The binder covers a mixed surface on a DUF1877 family protein from Bacillales: strands bearing charged and aromatic side chains, the adjoining loops, and a helix with an exposed phenylalanine and tryptophan. All structures and binding effects described here are computed, not measured.

Target sequence: MGHDISSYNEMGQEIGYIRFTKGDMLAPLFYDLFDANEYYAGVSGTGEVATLPLIQIKKALAAYSKLQAKDFGNKGNQEFLLWQREEMAKFINSCLQTARKEGAVNVFFG

Starting design, an 80-residue minibinder: GAEPIIRRLNQLPTPPEAMTGLRREIRDPKAELRAIVARRGSGGYDPERERELRAIIAALEALDLEWTPAFPAGLPLPKN

This is the structural model for those sequences.
Amino acid sequence: MGHDISSYNEMGQEIGYIRFTKGDMLAPLFYDLFDANEYYAGVSGTGEVATLPLIQIKKALAAYSKLQAKDFGNKGNQEFLLWQREEMAKFINSCLQTARKEGAVNVFFG
Amino acid sequence: GAEPIIRRLNQLPTPPEAMTGLRREIRDPKAELRAIVARRGSGGYDPERERELRAIIAALEALDLEWTPAFPAGLPLPKN
């Protein structure tokens, strides 16, 4: 099924979206960044919404910033891996922008 | 099923937009499937719709897996 993860502001507007296809080893890494492993169901997310406060988003960005190239893997299509890494950063940064204004972000782990 | 969706995806102007578009198309049928599965064993359960959704999702996920190693040069798909 893959992981379809969406983030929302307090008005319920989508502020970000990222997908990890089935078997993508970056999916568990992404859940770890948000300390969100309780929402990880293997081939997909649990289909539940987490409310992530600003401090948790800041921790996710800090953890992302410490990742090295080896942490993203070195097999497969390197242009796709770079694109996906940038999509991870975009998701985190949009969450941060919203959480700075509103205190938290709602994240659906599908 | 998935053929009208794939036709629309083939009209997108760049490979990153096509990949994003494909991935966004998976979300709505997945959400509908979750809702149908939650209704199993009730009078509102629609097994034919479940089968349709599973086929649509399988086709789109097969494209997602196929497009990953081909990104960006192998996108969009050839028009038929």

The binder's second helix lies across the target's Asp4, Glu14, Tyr17 and Arg19, while its third runs from the target's Met1 and Arg19 toward Phe80 and Trp83. Each trial alters the template, the best design so far.

## Trial 1: Lys30

Binder Lys30, in the second helix, changes to Asn. The lysine forms a salt bridge with target Asp4, hydrogen bonds to the backbone of Gly2, touches Met1 and sits near the like charge of Arg19. The change is predicted to impair binding severely, and the template stays. No reliable binding arrangement emerges. Short, neutral asparagine probably cannot replace the charge pair with Asp4.

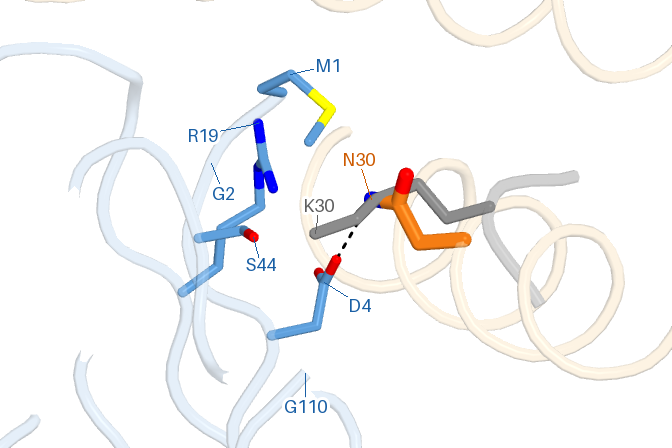
Lys30 to Asn near target Met1, Gly2, Asp4 and Arg19, with the old side chain gray, the new one orange and target residues blue. The close-ups each come from a single predicted structure, whose polar contacts are dashed; the text goes by what most predictions agree on, which may be fewer bonds.

## Trial 2: Glu61 and Phe71

In the binder's third helix, Glu61 changes to Asp and Phe71 to Met. Glu61 touches target Met1 and pairs with Arg19. Phe71 rests against target Glu79, Phe80 and Trp83, and its backbone hydrogen bonds to Asn77. Predicted affinity is lower, so neither change is kept. The binder shifts: Asp61 retains the glutamate's partners, but Met71 leaves the aromatic patch for target Asp24. The lost ring is the likelier cause, though this pair cannot establish it.

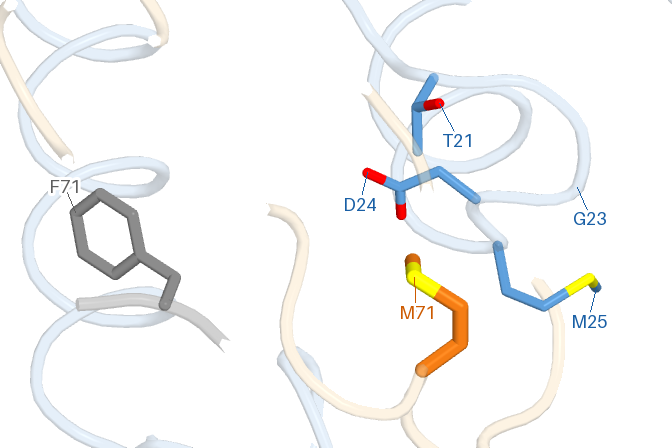
Phe71 to Met near target Thr21, Gly23, Asp24 and Met25, with the old binder laid onto the new pose.

## Trial 3: Phe71

Binder Phe71 changes to Met alone, removing the ring that meets target Glu79, Phe80 and Trp83. The variant is inferior by the score and is set aside. Again the binder moves, and Met71 settles against target Asp24, Met25 and Leu26, without the backbone bond to Asn77. A flexible hydrophobic chain apparently fits the aromatic patch less well than a flat ring.

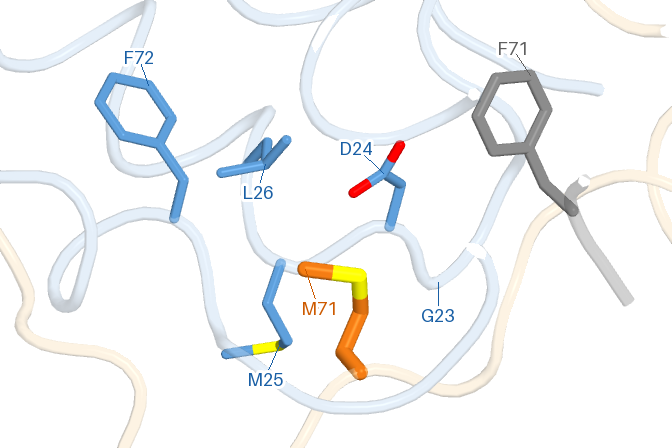
Phe71 to Met near target Asp24, Met25 and Leu26, with the old binder superimposed on the new pose.

## Trial 4: Lys30 and Phe71

Binder Lys30, the partner of target Asp4, and Phe71, which meets target Phe80 and Trp83, both change to Met. The predicted effect is strongly negative, and the template stands. The binder can no longer be placed with confidence. Since Met71 alone costs less, losing the lysine probably adds to the damage: methionine offers similar length but no charge.

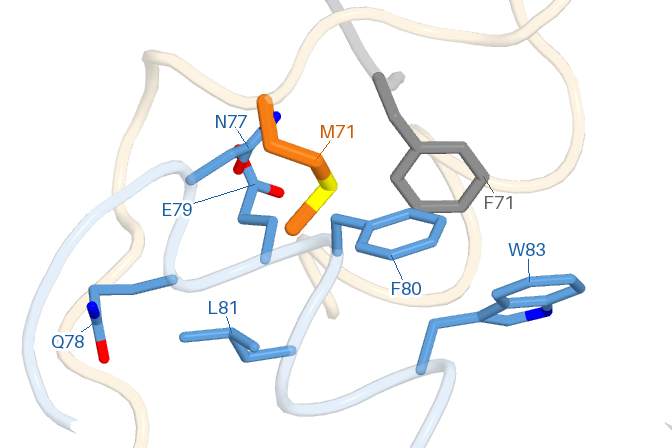
Phe71 to Met near target Asn77, Glu79, Phe80 and Trp83, with the variant laid onto the earlier design's pose.

## Trial 5: Gly21

Binder Gly21, in the second helix and without steady target contact, changes to Ala. This is predicted to improve binding, and Ala21 enters the template. The alanine makes no steady contact either, but the binder shifts and its Thr68 meets target Thr21. Alanine favors helices more than glycine does, so it may steady a helix that carries much of the interface.

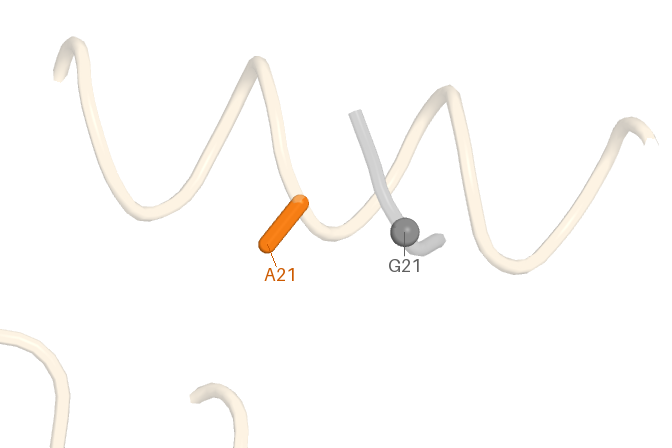
Gly21 to Ala, with no target residue close enough to be drawn.

## Trial 6: Pro16 and Arg23

In the binder's second helix, Pro16 changes to Val and Arg23 to His. Pro16 touches target Trp83. Arg23 lies against target Arg19 and Trp83 and hydrogen bonds to Tyr17, Gln84 and the Arg19 backbone. Predicted affinity is essentially unchanged, and neither is adopted. Val16 adds contact with target Glu79, while His23 sheds both the charge repulsion with Arg19 and the bond to Gln84. The binder shifts, and its Glu61 loses the salt bridge to target Arg19. Gains and losses may cancel.

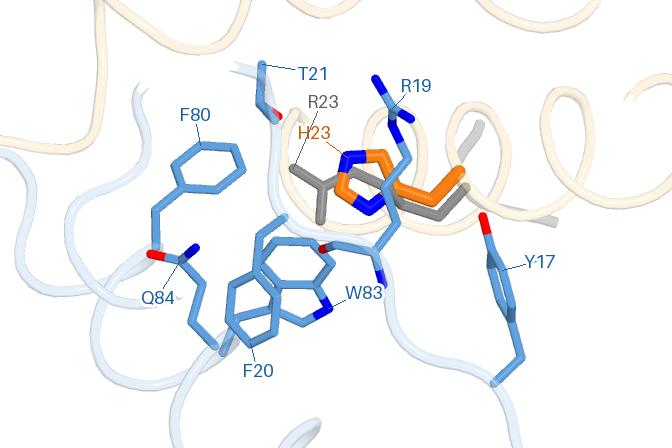
Arg23 to His near target Tyr17, Arg19, Trp83 and Gln84.

## Trial 7: Gly43

Binder Gly43, a loop residue with no lasting target contact, changes to Ser. The predicted effect is neutral, leaving the template as it is. Serine also stays clear of the target, which probably explains the indifference.

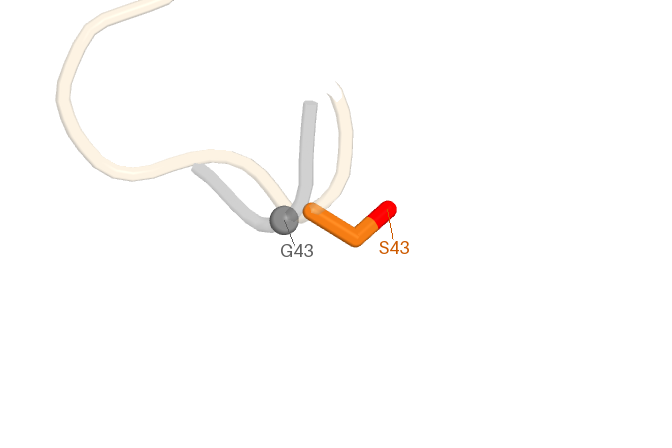
Gly43 to Ser, with no target residue near enough to show.

## Trial 8: Pro29 and Leu75

Binder Pro29, in the second helix, changes to Ala, and Leu75, in a loop, to Arg. Neither engages the target steadily. The pair is predicted to stabilize the complex, and both are carried forward. The new residues make no steady contacts, so contacts do not explain the gain. Removing a proline may regularize the helix beside binder Lys30, but the two changes cannot be separated.

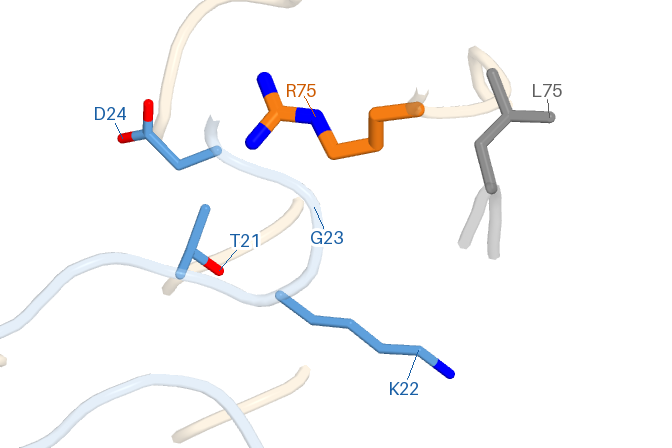
Leu75 to Arg near target Thr21, Lys22, Gly23 and Asp24.

## Trial 9: Arg23 and Arg34

In the binder's second helix, Arg23 changes to Val and Arg34 to Met. Arg23 contacts target Tyr17, Arg19 and Trp83, and Arg34 now touches target Phe108. The variant is far inferior by the score and is dropped. The prediction yields no dependable placement. Valine is short and a poor helix former, and both changes remove a positive charge, but the cause remains uncertain.

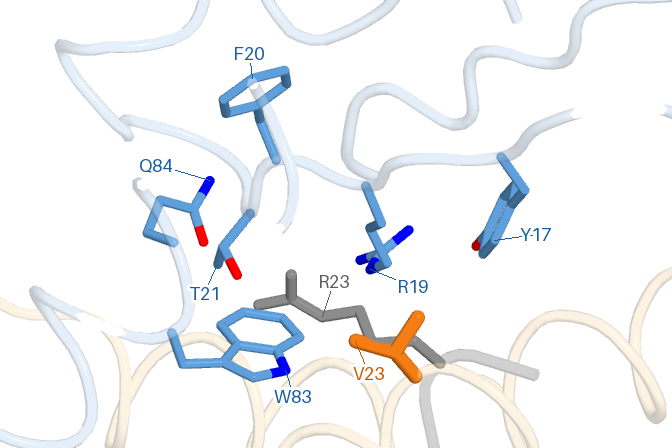
Arg23 to Val near target Tyr17, Arg19, Trp83 and Gln84.

## Trial 10: Arg23 and Arg34 again

Binder Arg23, beside target Arg19 and Trp83, again changes to Val, while Arg34, against target Phe108, changes to His. The pair is predicted to impair binding and is not kept. Val23 touches target Tyr17 and Arg19 but lacks the arginine's hydrogen bonds and its reach to Trp83. His34 loses Phe108. Either loss could matter, and the milder decline than with Met34 suggests that position 34 has some influence.

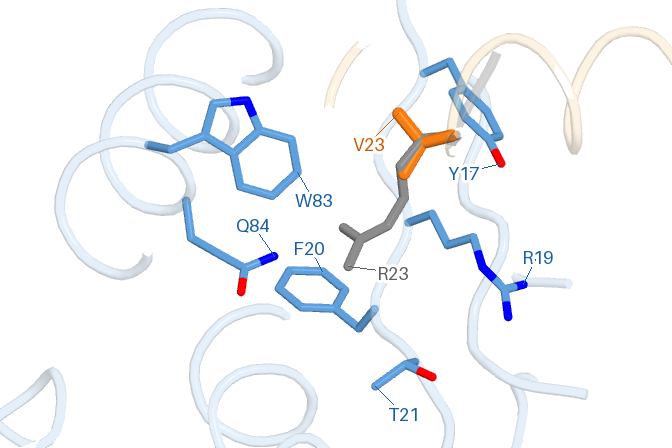
Arg23 to Val, with target Tyr17, Arg19, Phe20 and Trp83 nearby.

## Trial 11: Arg23 and Arg27

Binder Arg23, which spans target Tyr17, Arg19 and Trp83, changes to Gln. Arg27, a turn along the helix, changes to Ser; the arginine pairs with target Glu14 and leans on Tyr17. The predicted effect is negative, so the template remains. Gln23 keeps target Tyr17 and Arg19 but not Trp83, and Ser27 keeps only Tyr17. As the binder shifts, its Arg24 takes over target Glu14, but its Glu61 separates from target Arg19. The rearranged charge pairs seem not to compensate, though neither change is isolated.

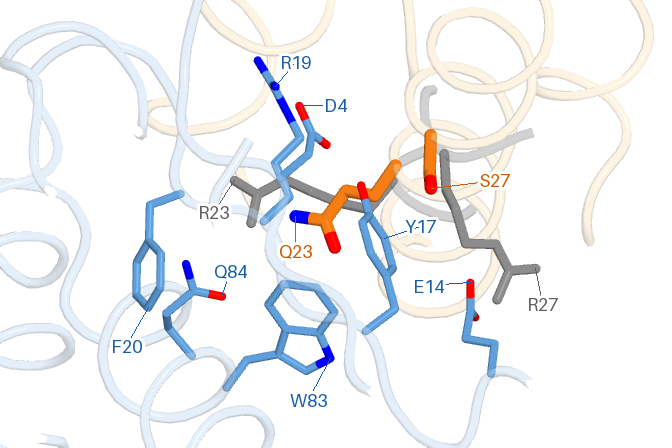
Arg23 to Gln and Arg27 to Ser near target Glu14, Tyr17, Arg19 and Trp83.

## Trial 12: Ala31 and Pro72

Binder Ala31, in the second helix, changes to Arg, and Pro72, in the third, to Gln. Neither has a steady target partner in the template. Predicted affinity is much higher, and both changes join the template. Arg31 forms a salt bridge with target Glu14. Gln72 hydrogen bonds to target Asp24 and lies against Phe80, while binder Leu65 gains target Thr21 and Lys22. Some contacts lapse, including binder Arg34 with target Phe108. Each new side chain plausibly helps by reaching an acid that its predecessor could not.

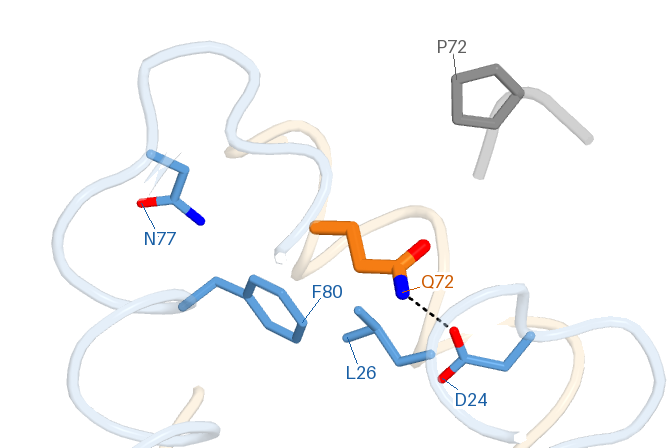
Pro72 to Gln near target Asp24, Leu26, Asn77 and Phe80, with the old binder laid onto the new pose.

## Trial 13: Asp64 and Phe71

In the binder's third helix, Asp64 changes to Phe and Phe71 to Trp. Asp64 pairs with target Arg19, and Phe71 meets target Asn77, Glu79, Phe80 and Trp83. The changes are predicted to destabilize the complex greatly and are discarded. Phe64 lies against target Arg19, Phe20 and Thr21, without a salt bridge. Trp71 keeps the aromatic patch and hydrogen bonds to Glu79, but loses the backbone bond to Asn77. Added bulk apparently cannot replace these polar links, though either change could dominate.

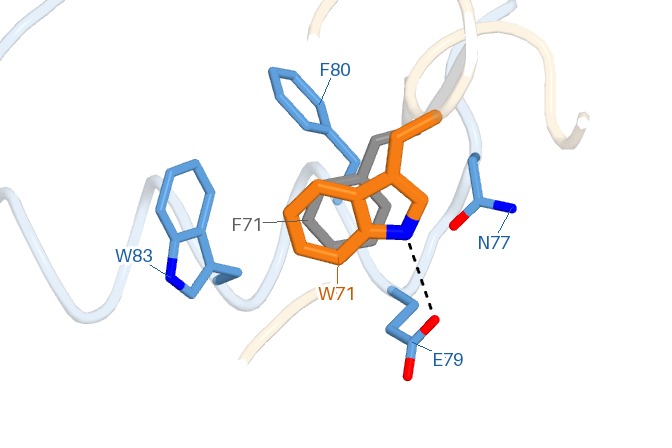
Phe71 to Trp near target Asn77, Glu79, Phe80 and Trp83.

## Trial 14: Arg31

Binder Arg31, paired with target Glu14, changes back to Ala. The variant is about level by the score, and the template keeps Arg31. Ala31 has no steady contact, so the salt bridge appears dispensable, perhaps because binder Arg27 already engages target Glu14. This points to Gln72 as the main source of the gain in trial 12.

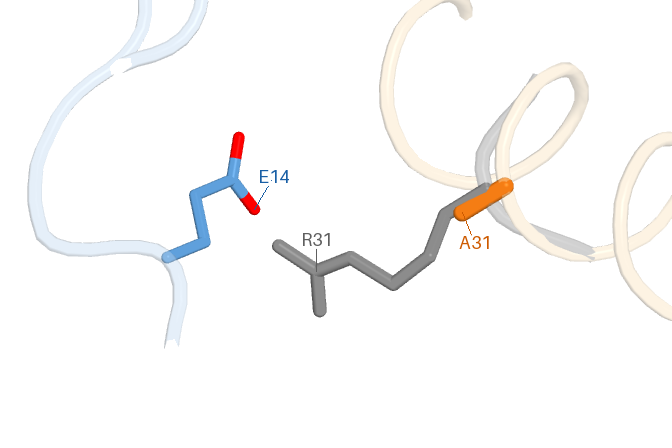
Arg31 to Ala near target Glu14.

## Trial 15: Glu61 and Phe71

Binder Glu61, which contacts target Met1 and pairs with Arg19 near Asp4, changes to Lys. Phe71, on the target's aromatic patch, changes to Val. Predicted affinity is far lower, and the template is retained. Lys61 pairs with target Asp4 but faces the like charge of Arg19, and binder Lys30 loses its own bridge to Asp4. Val71 touches only target Phe80. A disrupted charge network and a smaller hydrophobic contact probably both contribute.

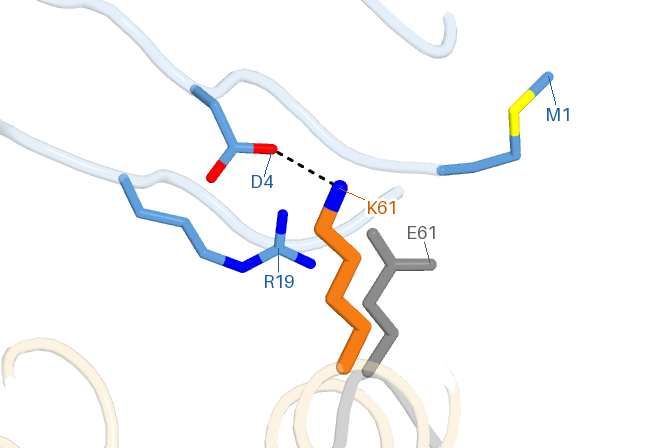
Glu61 to Lys near target Met1, Asp4 and Arg19.

## Trial 16: Arg23 and Gln72

Binder Arg23, against target Arg19 and bonded to its backbone, changes to His. Gln72, which meets target Asp24 and Phe80, changes to Arg. The predicted effect is negligible, and neither is adopted. His23 touches target Arg19 and Trp83 without that hydrogen bond. Arg72 keeps target Phe80, forms a salt bridge with Asp24 and adds hydrogen bonds to Asn74 and the Phe72 backbone. Either long polar side chain seems to suit position 72, although the two changes could offset each other.

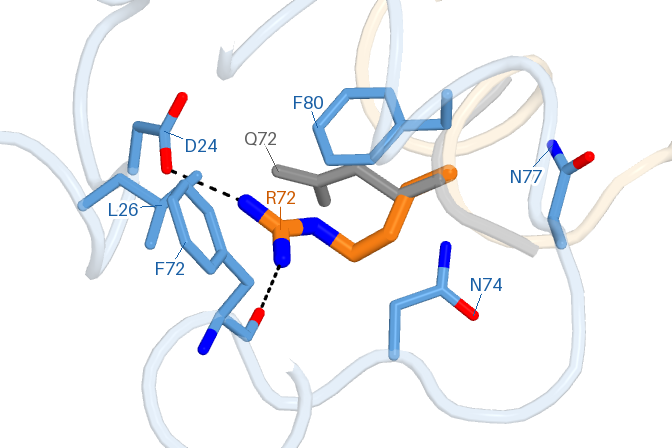
Gln72 to Arg near target Asp24, Phe72, Asn74 and Phe80.

## What the target asks of a binder

The best design is the template from trial 12, carrying Gly21 to Ala, Pro29 to Ala, Ala31 to Arg, Pro72 to Gln and Leu75 to Arg. Its interface is confidently modelled, and its predicted affinity is far higher than that of the start.

Final design: GAEPIIRRLNQLPTPPEAMTALRREIRDAKRELRAIVARRGSGGYDPERERELRAIIAALEALDLEWTPAFQAGRPLPKN

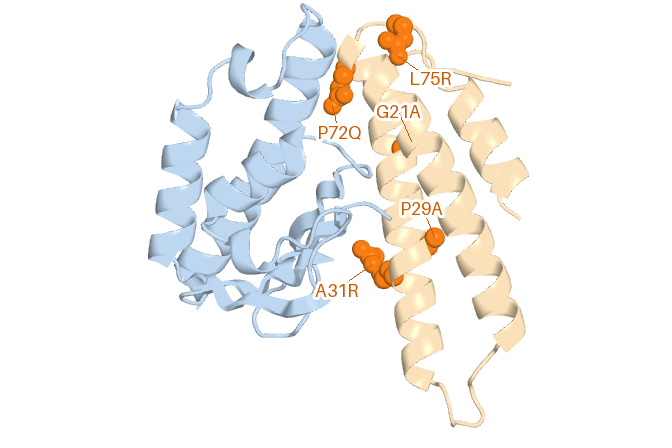
The final complex, with the target pale blue, the binder pale orange and side chains that differ from the start as orange spheres.

The predictions favor a binder that matches the target's charges while covering its aromatic patch. That means lysine at binder position 30 for target Asp4, and phenylalanine at 71 for target Phe80 and Trp83. A long polar side chain at 72, glutamine or perhaps arginine, reaches target Asp24 while lying against Phe80. On evidence from paired changes only, they also favor acids at 61 and 64 facing target Arg19, arginine at 27 for target Glu14, and arginine or histidine at 23. Arginine at 31 appears optional.

Away from direct contacts, the predictions favor alanine over glycine at 21, and alanine at 29 together with arginine at 75. They disfavor neutralizing Lys30 or replacing Phe71 with methionine, and, less certainly, reversing the charge at 61, placing valine at 23 or 71, or adding aromatic bulk at 64 and 71 together.